The target was a restriction endonuclease from Streptomyces, possibly a single domain of it.

Target sequence: MESVATPLAWSRLDADGFERLLFDLLRSFPEHHNVQWLSHTRAADRGRDLSMDRLIPLGAGRTRTERVIVQAKHWRAKSVGLPDIAATVAATKVWEPPVVRTLIVATSGRFSADAIAWVERHNETGVAPFVELWPESHLETLLARRPDLVASHGLR

Starting nanobody, numbered sequentially: QVQLVESGGGSVQAGGSLRLSCVASGDIFFLRIMGWFRQAPGKEREGVAALDAAGIIKYYADSVKGRFTVSLDNAKNTVYLQMNSLKPEDTALYYCAARGYYSGRWRDPENYLYWGQGTQVTVSA

Every structure and binding outcome described here was computed, not measured.

The first variant, F30->L, changed a CDR1 phenylalanine that lay against target P30 and E31. With leucine in place, predicted binding was weaker than for the starting design, which remained the incumbent. L30 met target P57 instead, and binder F29 left target R145 for P30, suggesting that the loop had settled less favorably.

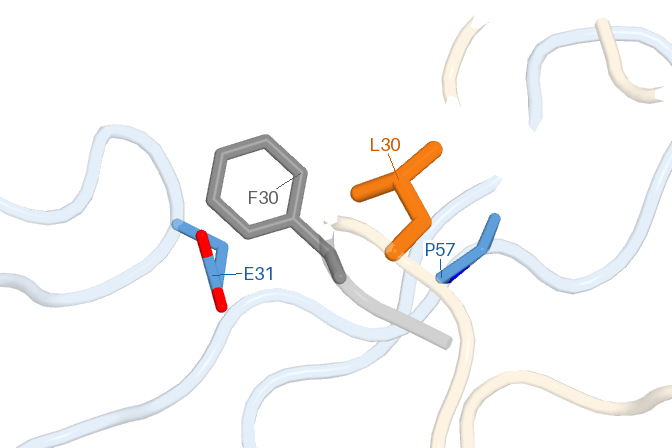
F30->L near target E31 and P57, with the old binder laid onto the new pose, the old side chain gray, the new one orange and target residues blue. Here and below, any dashes link polar atoms that lie close in one sampled model; the text follows the consensus of the predictions, so the two can differ.

I33->A + R107->N replaced a CDR1 residue with no steady target contact and a CDR3 arginine that formed a salt bridge with target E124. The result was a large loss of predicted affinity. No reliable bound arrangement emerged. The missing charge pair was a plausible cause, but shortening I33 could also have unsettled the nanobody itself.

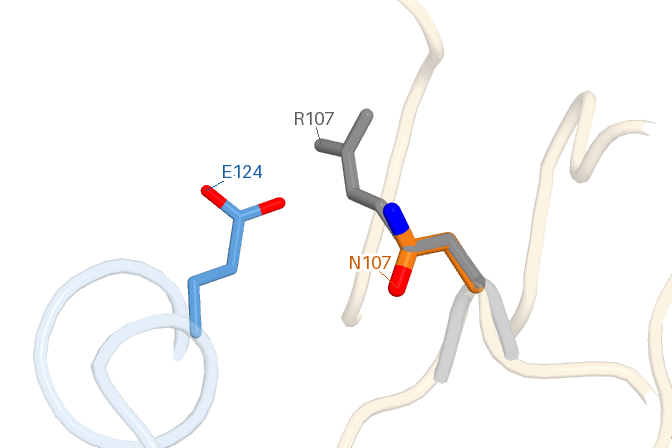
R107->N near target E124, with the variant laid onto the earlier design's pose.

W106->N altered the neighboring tryptophan, which both leaned on target E124 and hydrogen-bonded to it. In short, the prediction was far worse. The model again could not place the binder with confidence. Asparagine can donate a hydrogen bond, but probably lacked the reach and broad surface of the indole ring.

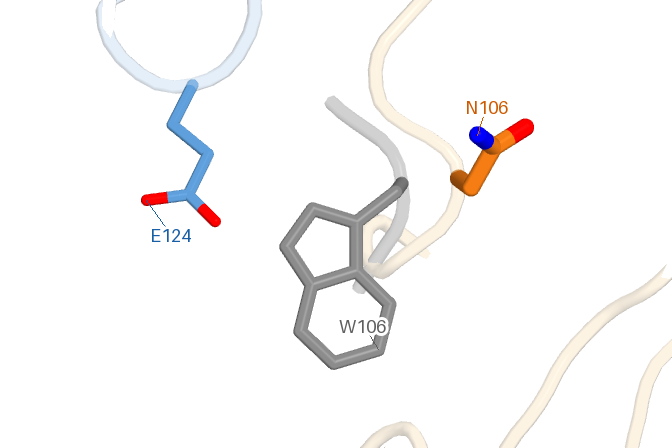
W106->N beside target E124.

Y59->N changed a CDR2 tyrosine that lay along a target helix at E120, N123 and E124 and hydrogen-bonded to N123. With this swap, modelled binding was much weaker than for the incumbent. N59 only grazed the two glutamates, suggesting that a short polar side chain could not cover this face of the helix.

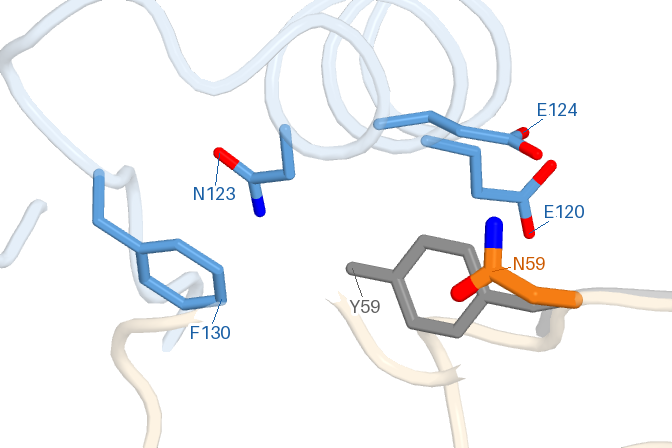
Y59->N with target E120, N123, E124 and F130.

I57->Y changed a CDR2 isoleucine nestled against target V119, E120 and L133. Predicted affinity fell steeply. No dependable pose was found, perhaps because a long, rigid ring could not fit where the compact side chain had sat between helix and strand.

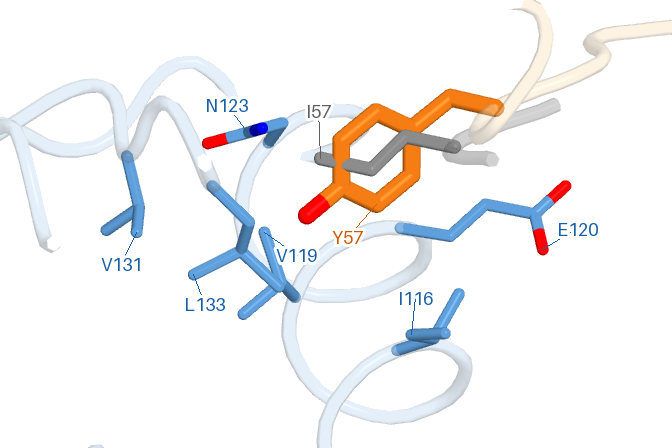
I57->Y with target I116, V119, E120, N123, V131 and L133.

Y102->W enlarged a CDR3 residue that had no consistent partner on the target. The computed verdict was neutral, and the incumbent stayed. W102 reached target N123 and F130, but binder S103 lost its hold on F130, so one contact may simply have replaced another.

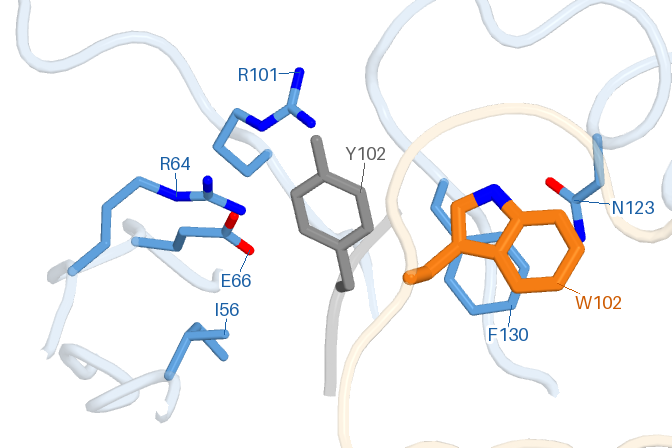
Y102->W with target I56, R64, E66, R101, N123 and F130.

Y59->L + Y102->S replaced both the tyrosine on the target's E120–E124 helix and the unengaged one in CDR3. With the pair in place, predicted binding was stronger, and this variant became the incumbent. L59 still covered target E120 and E124, though the bond to N123 was gone. S102 hydrogen-bonded to target T102 and E132 and touched F130, while binder R32 gained a bond to target H32. A small hydroxyl-bearing residue plausibly suited these polar strand residues, although the two swaps were not tested separately.

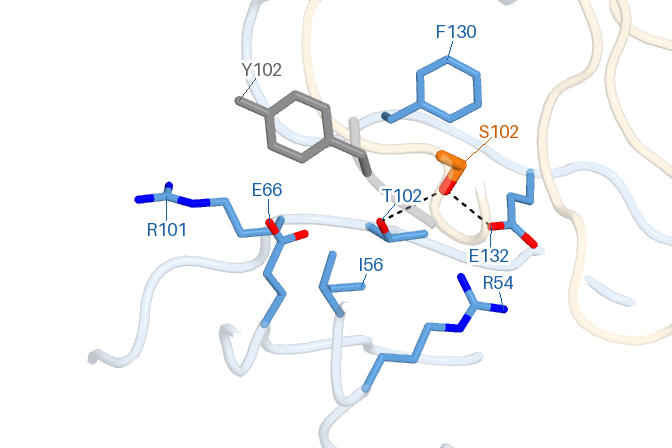
Y102->S with target R54, I56, E66, R101, T102, F130 and E132.

In R32->L + L113->I, the original CDR1 arginine formed a salt bridge with target E31, hydrogen-bonded to H32 and lay against the like-charged R54. The CDR3 leucine only brushed target P57, L58 and G59. This variant brought a loss of predicted affinity. I113 rested on P57, but L32 made no lasting contact, and binder S102 let go of target E132. Losing those polar links probably mattered more than relieving any repulsion from R54.

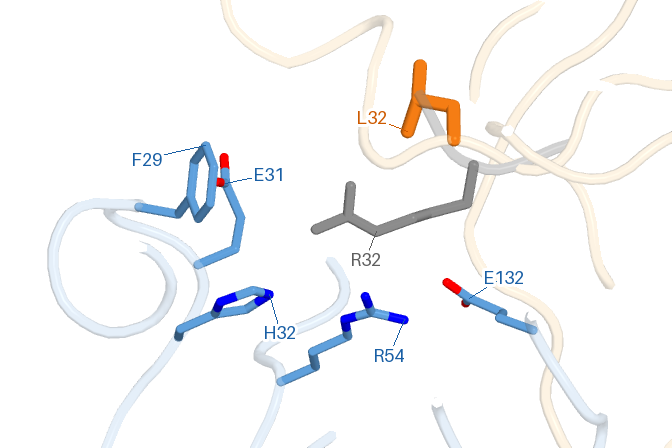
R32->L with target F29, E31, H32, R54 and E132.

I56->P + Y101->N changed a CDR2 isoleucine seated on target I116, L133 and P135, and a CDR3 tyrosine resting on the target's own I56. In a word, the prediction was worse. Both new residues kept the same partners, and binder S103 slipped off target R101. The contacts explained little, though proline may have constrained the CDR2 backbone.

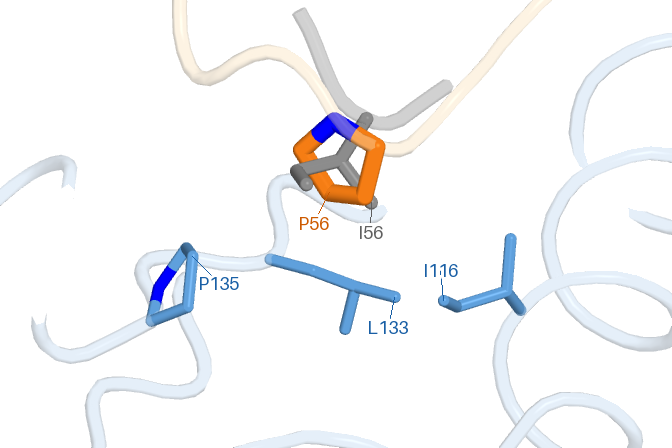
I56->P with target I116, L133 and P135.

D52->W + S103->I replaced a CDR2 aspartate that skimmed target L133 and a CDR3 serine that hydrogen-bonded to target E66 and touched R101. With both swaps, computed binding was far weaker than for the incumbent. W52 reached target N123 and F130, and I103 stayed against R101, but the E66 bond vanished. Binder R32 lost its bond to target H32 and paired with E132. The added bulk may have shifted the interface, with either swap responsible.

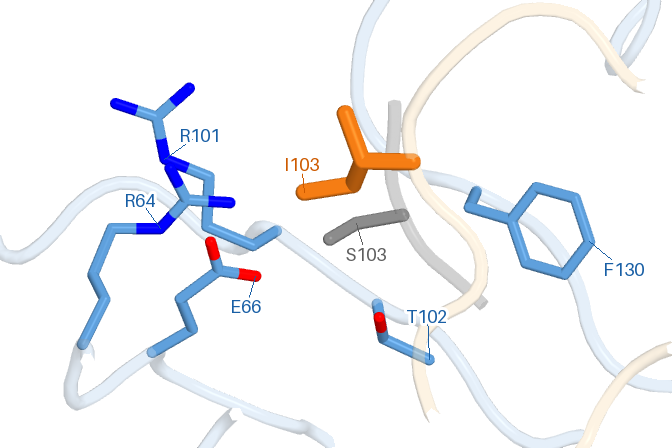
S103->I with target R64, E66, R101, T102 and F130.

S102->R + S103->A replaced the adjacent serines, which together hydrogen-bonded to target T102, E132 and E66. The outcome was a large drop in predicted affinity. R102 kept only a contact with target F130, and A103 hardly reached R64, E66 or R101. The loss of all those hydrogen bonds was the likely reason, and an arginine near target R54 and R101 may have added repulsion.

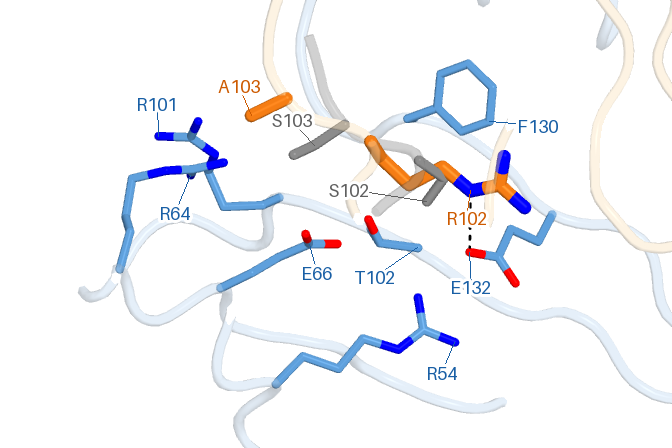
S102->R + S103->A with target R54, R64, E66, R101, T102, F130 and E132.

G100->Y added a ring at a CDR3 glycine that was in marginal contact with target I56. The prediction came out neutral, so the swap was not kept. Y100 found no steady partner, suggesting that there was room for bulk here but little to gain from it.

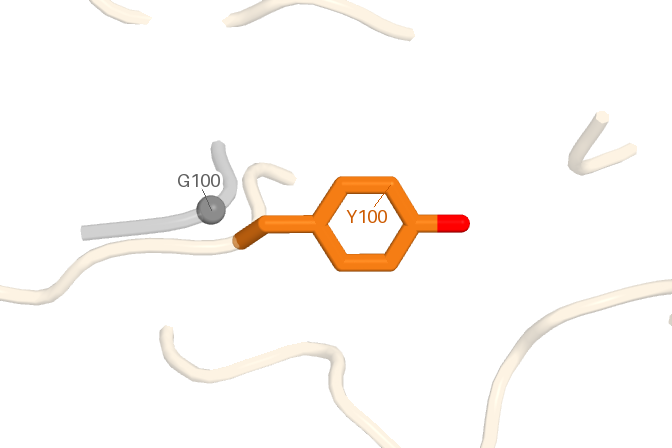
G100->Y, with no target residue close enough to be drawn.

L59->F changed the leucine lying on target E120 and E124. With phenylalanine in place, modelled binding was stronger, and the variant took over as incumbent. F59 contacted target N123, E124 and F130, although binder I56 lost target I116 and binder S103 lost target R101. A flat ring apparently spanned the helix and the nearby strand better than leucine, consistent with the poor showing of the smaller, polar asparagine.

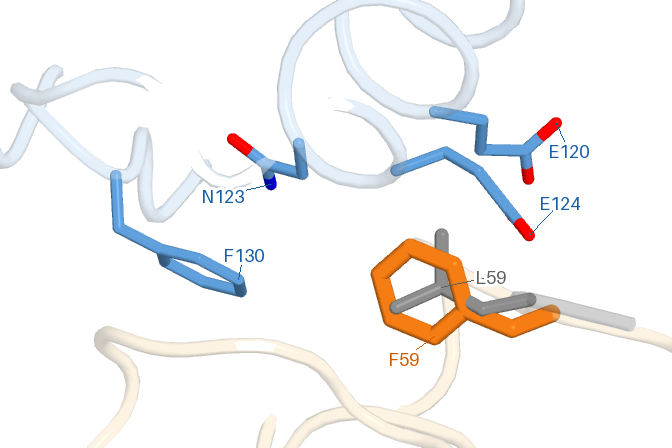
L59->F with target E120, N123, E124 and F130.

F30->S removed a ring that by then only skirted target E31 and P57. Predicted affinity was on a par with the incumbent's, and the swap was not retained. S30 still brushed E31, so the ring seemed dispensable in this background. The contacts did not clearly explain why leucine had been costly in the starting design.

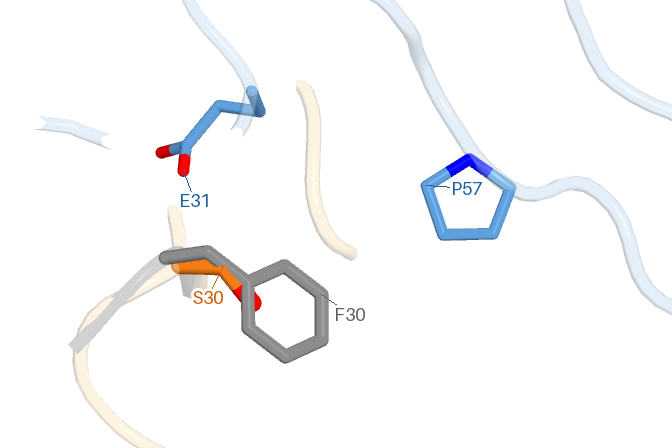
F30->S near target E31 and P57.

G100->Y + S103->R combined a swap at the glycine near target I56 with one at the serine bonded to target E66. The computed verdict was worse. Y100 touched target P57, and R103 formed a salt bridge with E66, but it also sat close to the positive R64 and R101. Binder S102 lost its bond to target T102. Since G100->Y alone had been neutral in the previous incumbent, the arginine was the likelier cause, probably through repulsion or crowding.

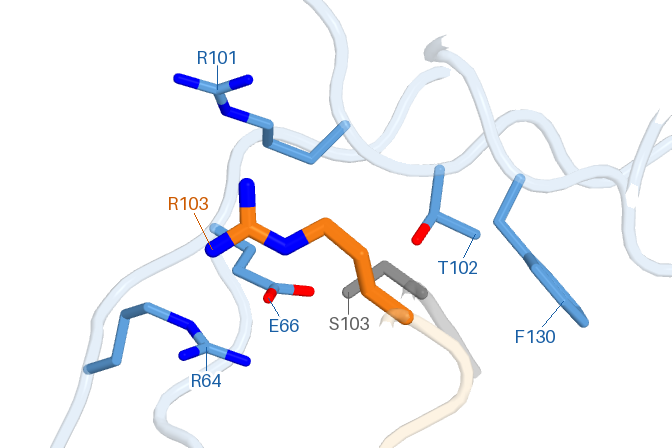
S103->R with target R64, E66, R101, T102 and F130.

F59->Y + Y101->S restored the hydroxyl to the ring lying on target N123, E124 and F130, and shrank the tyrosine resting on target I56. With these swaps, predicted binding was stronger, making this the new incumbent. Y59 regained target E120 and the hydrogen bond to N123. S101 still touched target I56 and added a bond to E66. Binder S103 bonded to target R101, while binder S102 gave up target T102. Both new hydroxyls found partners, so either swap or both could have contributed.

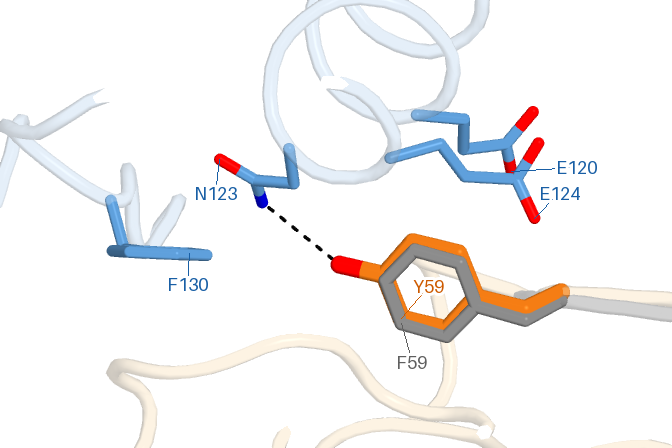
F59->Y with target E120, N123, E124 and F130.

R32->K + L113->Q changed the arginine engaged with target E31, H32 and R54, and the leucine now resting on target P57, L58 and G59. The result was parity in predicted affinity, and the incumbent stood. K32 kept the E31 salt bridge without the H32 bond, and Q113 touched only L58. Set beside the earlier leucine at 32, this suggested that the positive charge mattered more than the particular side chain.

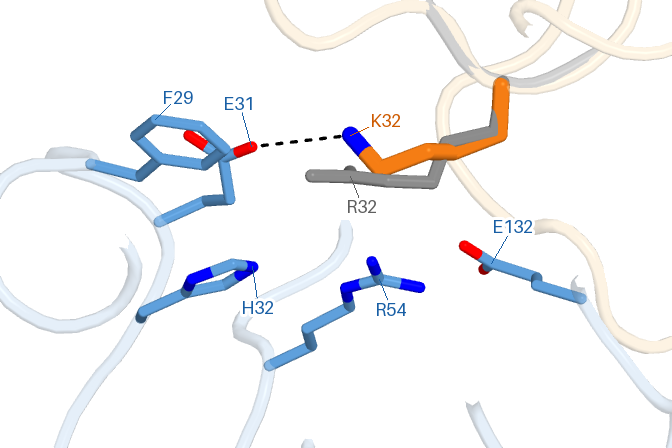
R32->K with target F29, E31, H32, R54 and E132.

The best design overall was the incumbent produced by F59->Y + Y101->S, which was predicted to bind far better than the starting nanobody. Because position 59 had returned to tyrosine, its only net changes were Y101->S + Y102->S.

Final sequence: QVQLVESGGGSVQAGGSLRLSCVASGDIFFLRIMGWFRQAPGKEREGVAALDAAGIIKYYADSVKGRFTVSLDNAKNTVYLQMNSLKPEDTALYYCAARGSSSGRWRDPENYLYWGQGTQVTVSA

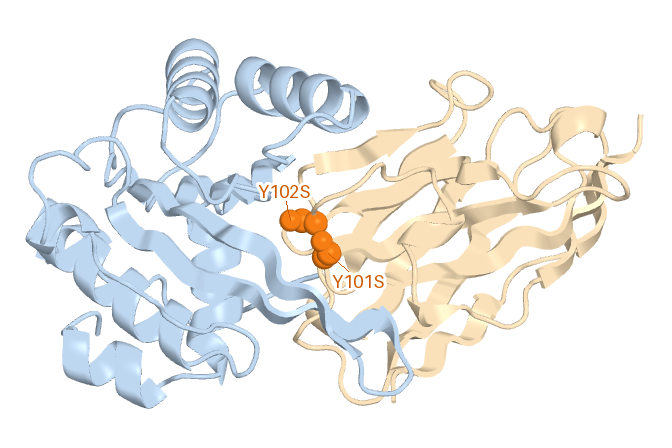
The whole final complex, with the target pale blue, the binder pale orange and the side chains that differ from the start as orange spheres.

The predictions favored a binder that gripped the target's I116–E124 helix and the strand beside it. Compact hydrophobic side chains at binder 56 and 57, both isoleucine, covered target I116, V119, L133 and P135. An aromatic ring at binder 59 lay along the helix, with tyrosine also bonding to target N123. Binder W106 and R107 held target E124 through packing, a hydrogen bond and a salt bridge.

Against the charged patch of target E66, R101 and E132, the predictions favored small hydrogen-bonding residues, with serines at binder 101, 102 and 103. They also favored a positive charge at binder 32 to pair with target E31. Binder positions 30, 100 and 113 each tolerated a substantial swap in at least one background.

The swaps to avoid, by these predictions, were tyrosine at binder 57, asparagine at 59 or 106, and leucine at 30. On the less direct evidence of paired swaps, the same caution applied to removing the charge at 32 or 107, proline at 56, tryptophan at 52, arginine at 102, and giving up the serine at 103.